# Mutating a minibinder against conserved virulence factor C

The surface covered by this binder lay near the N-terminus of conserved virulence factor C from Bacillota, of which the sequence here may represent a single domain. It was mostly helical, with exposed hydrophobic side chains bordered by polar and charged ones.

Target sequence: MKVQIRRMAVSLLAMIEKEKTLNYLKDALQDKSVTVRRTAGDAYSDLGFKSGLKDIYPLLNDKSPIVRWRAAMFIYEVGDESSLPYLYKYREDSSYECKLQKELAISRIEDGEEALGSVWKQMEMRDKS

Starting binder, 86 residues: MSKLLREAIEILENNLGALRVPESYEGYYYRKAAEDPSYTVSSWLEDLIRAAEDRDPDVFPGYSDDEIDGALKALKKLYKLIKEAE

Computed backbone of the complex, before any changes:
Amino acid sequence: MKVQIRRMAVSLLAMIEKEKTLNYLKDALQDKSVTVRRTAGDAYSDLGFKSGLKDIYPLLNDKSPIVRWRAAMFIYEVGDESSLPYLYKYREDSSYECKLQKELAISRIEDGEEALGSVWKQMEMRDKS
Amino acid sequence: MSKLLREAIEILENNLGALRVPESYEGYYYRKAAEDPSYTVSSWLEDLIRAAEDRDPDVFPGYSDDEIDGALKALKKLYKLIKEAE
Repeated sequence: MKVQIRRMAVSLLAMIEKEKTLNYLKDALQDKSVTVRRTAGDAYSDLGFKSGLKDIYPLLNDKSPIVRWRAAMFIYEVGDESSLPYLYKYREDSSYECKLQKELAISRIEDGEEALGSVWKQMEMRDKS
Repeated sequence: MSKLLREAIEILENNLGALRVPESYEGYYYRKAAEDPSYTVSSWLEDLIRAAEDRDPDVFPGYSDDEIDGALKALKKLYKLIKEAE
């Protein structure tokens, strides 16, 4: 019940598609529930703002691989060179999928490739995953 | 925790009857927003408020009048909160 309430509140606020919305959601990334943390991570990806990177980095070490994967995906989509220290710090991962996504983010950034950036493209990729 | 998130949680927790709003009406928001970029979360909440005032059984199936009145109070609080945040 309380988990579902917190998840619903995060989903409601995430409908406000503005950069300031991240300020409303960042504490949900630290929620005790995997469901709430995952929902907040999805909201960050849907919103797609680079300013959300600093809030996401701790999730690279989340105890849930679902949350770690979402963090690595977000950094792959919008990250830059400032992200590399965090990706290196949490580079090892017991989840093969998380390890691969982290390596993809590292490779894109190290090779100097531009961030994808598009909210629409990120939404399509989220829908396919 | 941000003030807005805490207040949204409190409104929803204190008005659990309002949380029975059908998932199909949430889907209505996404359909309208895809069709009309000017359709906002506060527009969606306003539509729910009107539906509650009208006792619309498609939006509030099986709700008693007391449950709809509780939902209406919660929806009005959420509307005010969201309108300021948008």

All structures and outcomes here were computed, and none was measured at the bench. A script chose the binder mutations, and each design was built on and compared with the best one so far, called the reference.

## M to R at position 1, E to W at position 86

Both ends of the binder were mutated. M1 had hydrogen-bonded through its backbone to target D27, while E86 had rested on target I16 and made a backbone hydrogen bond to K20. The design was a much poorer predicted binder and could not be placed reliably on the target. Backbone bonds need no particular side chain, so the new charge or bulk may have been responsible.

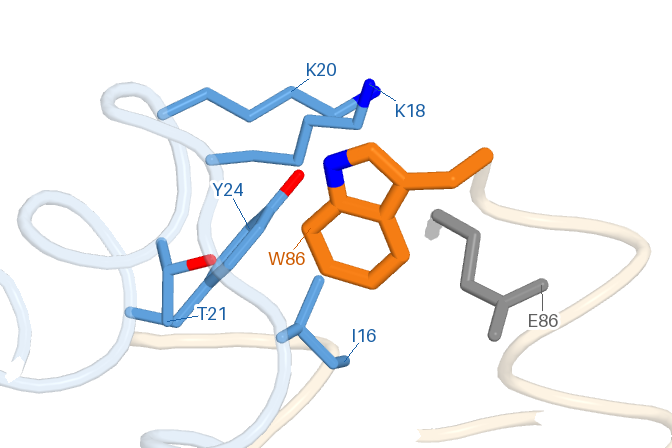
E to W at binder position 86 near target I16, K20 and Y24, with the old side chain in gray, the new one in orange and target residues in blue. In every panel, a dashed line is a polar contact in that particular model; the text counts only contacts that most of the models share.

## M to E at position 1, L to V at position 12

Besides replacing M1, with its backbone bond to target D27, this design shortened L12, which had lain against target M8 and A9. The pair was predicted to be strongly deleterious, and the binding geometry became uncertain. Glutamate might have repelled D27, or valine might have fallen short of the target.

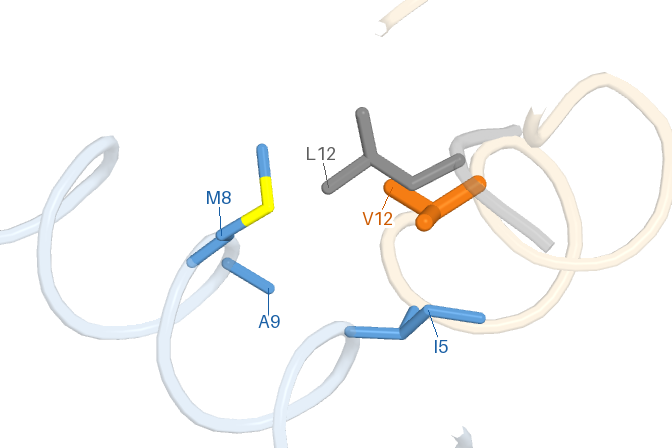
L to V at binder position 12, overlaid beside target I5, M8 and A9.

## L to V at position 5

Binder L5 had nestled among target A9, V10 and L13. Valine alone made a far poorer predicted binder, with no dependable placement. Being shorter and branched nearer the backbone, it probably could not fill this hydrophobic patch as leucine had.

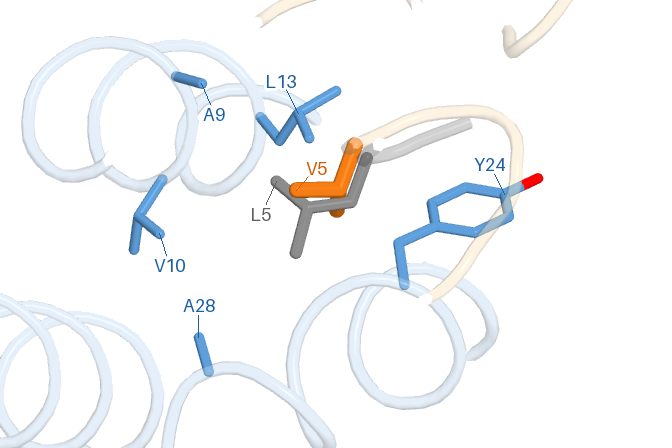
L to V at binder position 5, with target A9, V10 and L13.

## E to D at position 26, I to F at position 82

Binder E26 had only grazed target M15, whereas I82 had sat against target L12 and I16. Together the mutations were predicted to be deleterious, and the model could not settle on a complex. An aromatic ring may have crowded the space around position 82, though the aspartate could also have contributed.

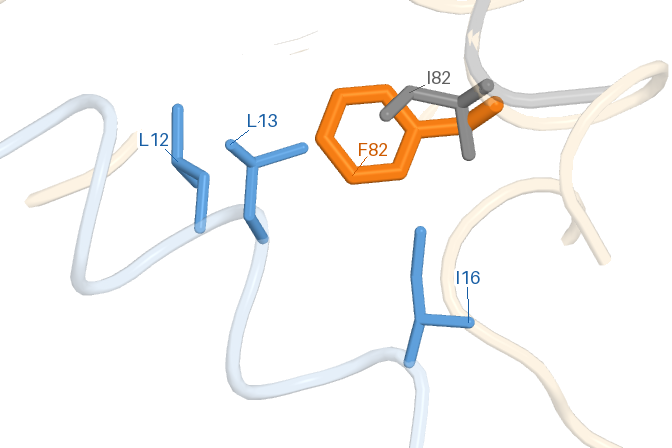
I to F at binder position 82, facing target L12, L13 and I16.

## L to F at position 4, A to V at position 85

Binder L4 had touched target L13 and Y24. A85 had also touched Y24 and made a backbone hydrogen bond to target K20. This was a much poorer predicted binder, whose position on the target was unresolved. Both mutations added bulk beside Y24, perhaps more than would fit.

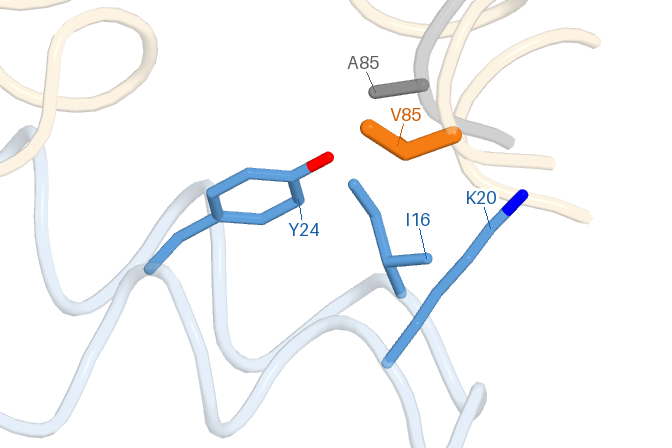
A to V at binder position 85, near target I16, K20 and Y24.

## S to W at position 2, L to F at position 12

Binder S2 had leaned on target Y24 and hydrogen-bonded to its backbone, with a further backbone bond to D27. L12 had covered target M8 and A9. The two aromatics were predicted to be highly deleterious, leaving no trustworthy complex. Losing the serine hydroxyl or overfilling either site could explain this.

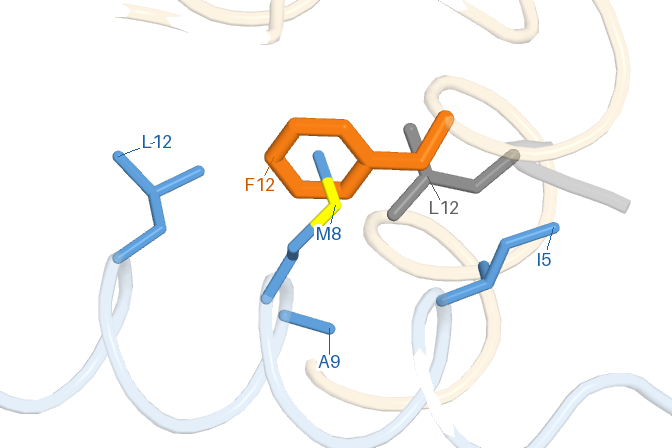
L to F at binder position 12, beside target I5, M8 and A9.

## L to P at position 4

Near the start of the binder's first helix, L4 had contacted target L13 and Y24. With proline, the design was a better predicted binder and became the reference. P4 kept both contacts, and binder A8 now reached target A9 and L13. Proline is often comfortable in a helix's first turn, and its compact ring may have let this helix sit closer.

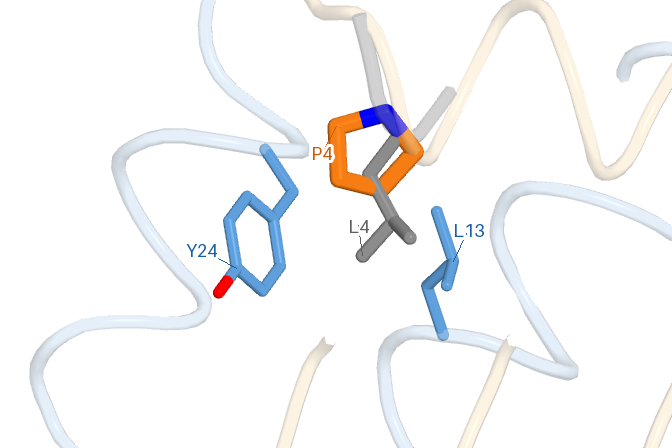
L to P at binder position 4, against target L13 and Y24.

## E to M at position 23, E to A at position 86

Binder E23 had made no consistent contact, while E86 had rested on target I16 and bonded through its backbone to K20. Replacing both was predicted to be strongly beneficial, and both mutations were carried forward.

M23 only brushed target L12, and A86 kept the K20 bond without the I16 contact. Binder E26 and Y30 gained packing against target M15, as did I82 against target L12, while A8 lost target L13. Removing acidic side chains beside a hydrophobic surface may have helped, but neither mutation was tested alone.

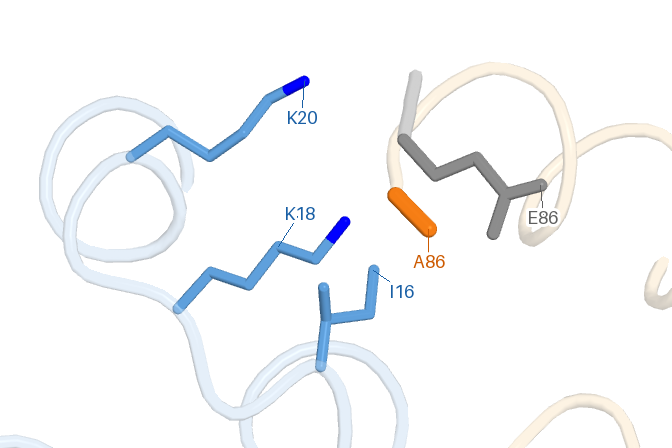
E to A at binder position 86, near target I16, K18 and K20.

## L to E at position 12, L to M at position 81

Binder L12 had packed against target M8 and A9, and L81 had been at the fringe of target L13. The result was a far poorer predicted binder with no reliable binding geometry. Burying a carboxylate against nonpolar residues seemed the likelier cause, although the methionine was not tested separately.

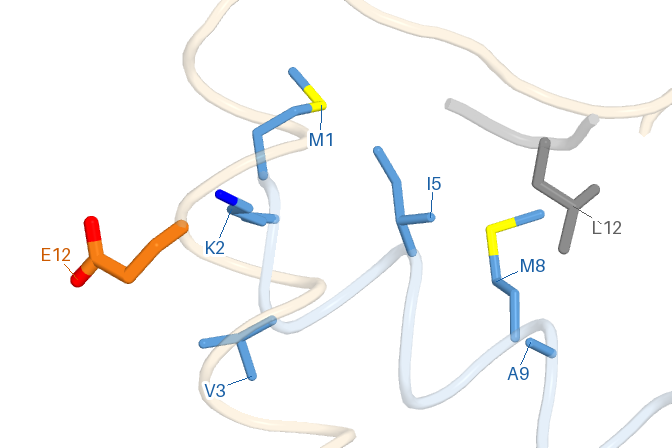
L to E at binder position 12, overlaid near target I5, M8 and A9.

## S to Y at position 2, Y to A at position 29

Binder S2 had touched target Y24 and hydrogen-bonded to its backbone. Y29 had lain on target M15 and hydrogen-bonded to both the M15 backbone and E17. These mutations were predicted to be severely deleterious, and the binder could not be positioned with any certainty. Alanine could supply neither the ring nor the hydroxyl of Y29, and tyrosine may have been too large at position 2.

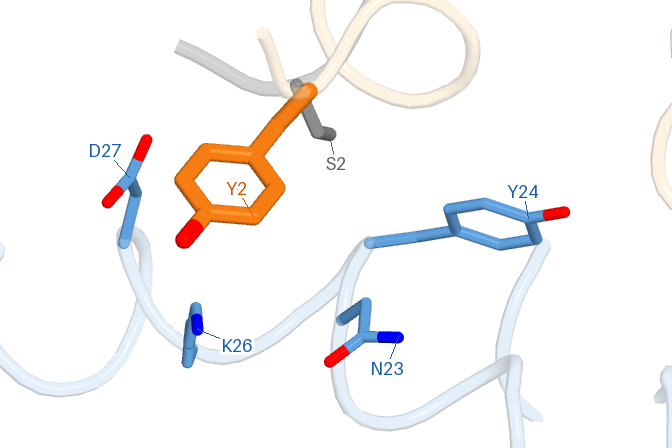
S to Y at binder position 2, beside target N23, Y24 and D27.

## Y to R at position 29, A to L at position 85

Binder Y29 had engaged target M15 and E17, while A85 had touched target Y24 and made backbone bonds to K20 and Y24. The design was a poorer predicted binder. R29 found no lasting partner, despite the acidic E17 nearby. L85 kept the alanine's contacts and added target I16, and binder A8 regained target L13. However, binder P4 lost L13, and E26 and Y30 lost M15. Weaker coverage of M15 plausibly outweighed the gains.

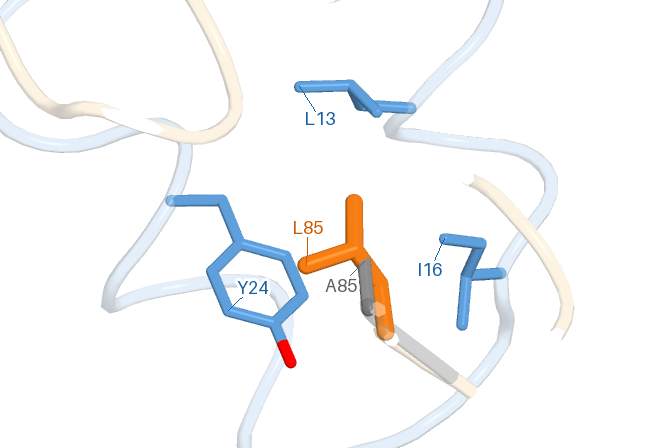
A to L at binder position 85, with target L13, I16 and Y24.

## E to A at position 26, A to S at position 85

Binder E26 had rested on target M15, and A85 had held target K20 and Y24. The combination was predicted to be neutral, so the reference stayed. S85 preserved the alanine's interactions, probably because it was similarly small. Binder A26 and Y30 no longer packed on M15, suggesting those contacts were dispensable, and I9 picked up target M1.

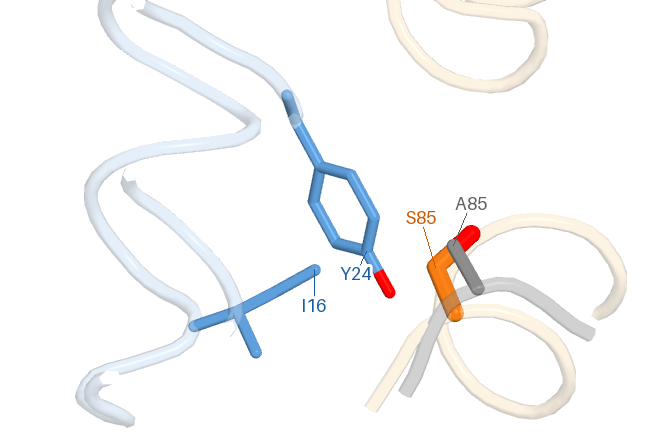
A to S at binder position 85, next to target I16 and Y24.

## W to F at position 44

Binder W44 had packed against target M15. Phenylalanine made neither a better nor a poorer predicted binder and was not kept. The smaller ring still met M15, which apparently sufficed. Binder I9 gained target M1 and E26 formed a salt bridge with target R7, while Y30 lost M15.

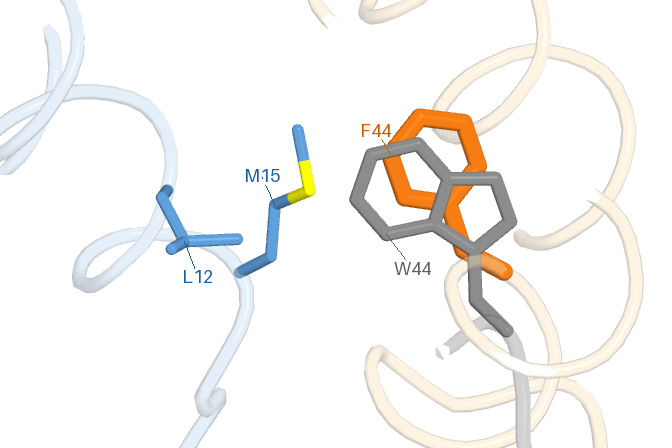
W to F at binder position 44, beside target L12 and M15.

## A to K at position 85

Binder A85 had sat against target Y24, with backbone bonds to K20 and Y24. Lysine was predicted to be strongly deleterious. Those interactions all survived, and the only loss was between binder P4 and target L13, so the contacts explained little of the drop. A positive charge near target K20 may have been unfavorable.

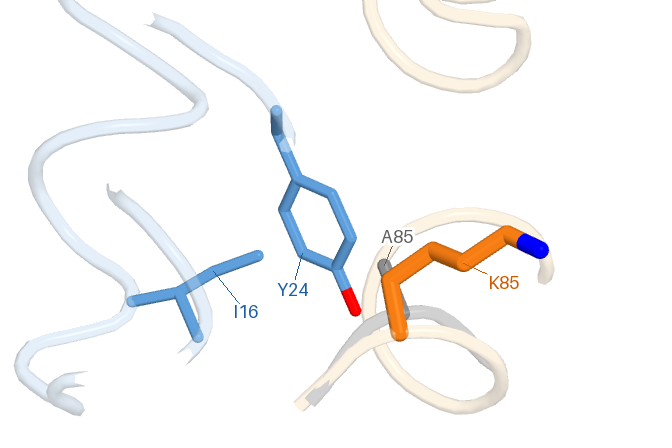
A to K at binder position 85, near target I16 and Y24.

## V to H at position 41

Binder V41 had touched both M15 and I16 of the target. Histidine gave a much poorer predicted binder. The binder shifted, and H41 retained only M15. Binder M23 gained target M8 and I82 gained target L13, but L16 lost target M8, E26 lost M15, and Y29 lost its bond to the M15 backbone. The larger, polar ring probably fitted badly in this hydrophobic spot.

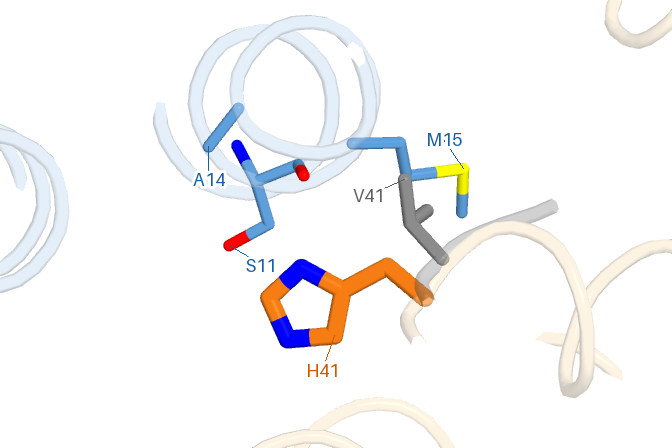
V to H at binder position 41, overlaid near target S11, A14 and M15.

## W to F at position 44, D to E at position 66

Binder W44 had contacted target M15, while D66 had no persistent partner on the target. The pair was predicted to be neutral and was not adopted. F44 again kept M15, binder Y30 again lost it, and E66 stayed out of the interface, consistent with two conservative substitutions.

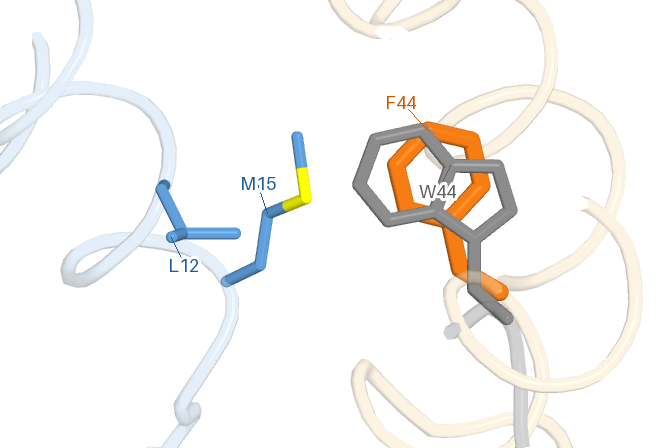
W to F at binder position 44, with target L12 and M15.

## A to L at position 34, I to L at position 82

Binder A34 had made no regular contact, and I82 had packed against target L12 and I16. This design was a poorer predicted binder. L82 kept both partners and L34 just reached target E124, so the contacts offered no clear explanation.

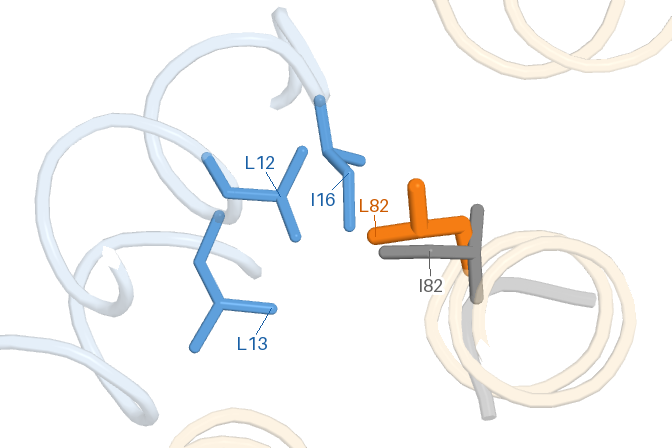
I to L at binder position 82, facing target L12, L13 and I16.

## N to E at position 14, P to A at position 22

Neither binder N14 nor P22 had consistently touched the target. Mutating both was predicted to be beneficial, and this design became the reference. E14 remained out of contact, but binder A22, L19 and M23 now packed against target M8, with L19 also reaching target I5. Binder L16 lost M8, and Y30 lost target M15. Removing proline may have let the second helix settle around M8, though a contribution from E14 could not be excluded.

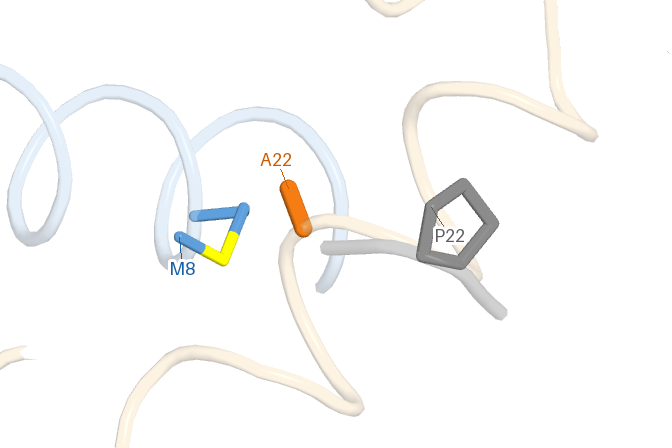
P to A at binder position 22, overlaid beside target M8.

## I to D at position 9, V to H at position 41

Binder I9 had lain against target I5 and R6, and V41 against target M15 and I16. The design was a far poorer predicted binder. D9 kept I5 but lost R6, forming no salt bridge, and binder M1 lost its bond to target D27. H41 kept both partners this time. Since histidine had already been costly alone, the aspartate's share was unclear.

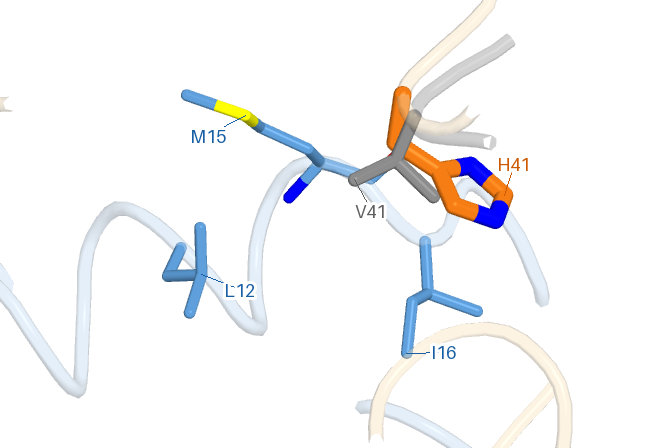
V to H at binder position 41, with target L12, M15 and I16.

## The overall best design

The best design carried L to P at position 4, N to E at position 14, P to A at position 22, E to M at position 23 and E to A at position 86. It was a far better predicted binder than the start, with a confidently modelled interface.

Final binder: MSKPLREAIEILEENLGALRVAMSYEGYYYRKAAEDPSYTVSSWLEDLIRAAEDRDPDVFPGYSDDEIDGALKALKKLYKLIKEAA

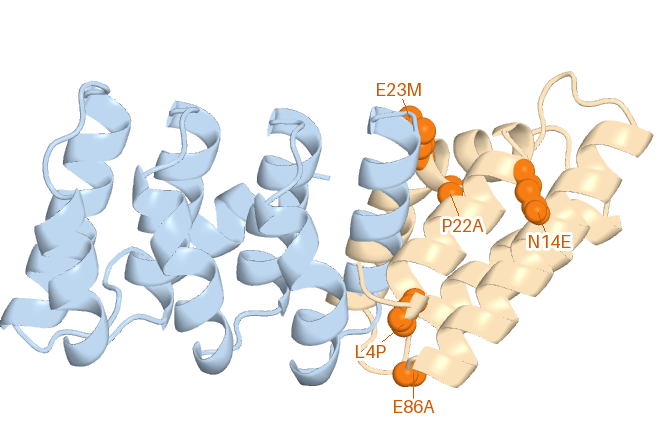
The whole final complex, with the target in pale blue, the binder in pale orange and side chains that differ from the start as orange spheres.

## What this target wants from a binder

The predictions favored close hydrophobic coverage of the target from I5 to I16. Binder P4 and L5 covered target L13, while I9, L12, L19, A22 and M23 surrounded target I5 and M8. Binder V41, W44 and I82 covered target L12, M15 and I16, with either tryptophan or phenylalanine serving at position 44.

At the edges, the predictions favored keeping binder S2 against target Y24 and Y29 against target M15 and E17. Small residues suited positions 85 and 86, whose backbones bonded to target K20.

The clearest things to avoid, each predicted to be costly alone, were valine at position 5, histidine at 41 and lysine at 85. Replacing binder S2, I9, L12, Y29 or I82 also gave poorer predicted binders, but only in paired mutations, so those preferences were less certain.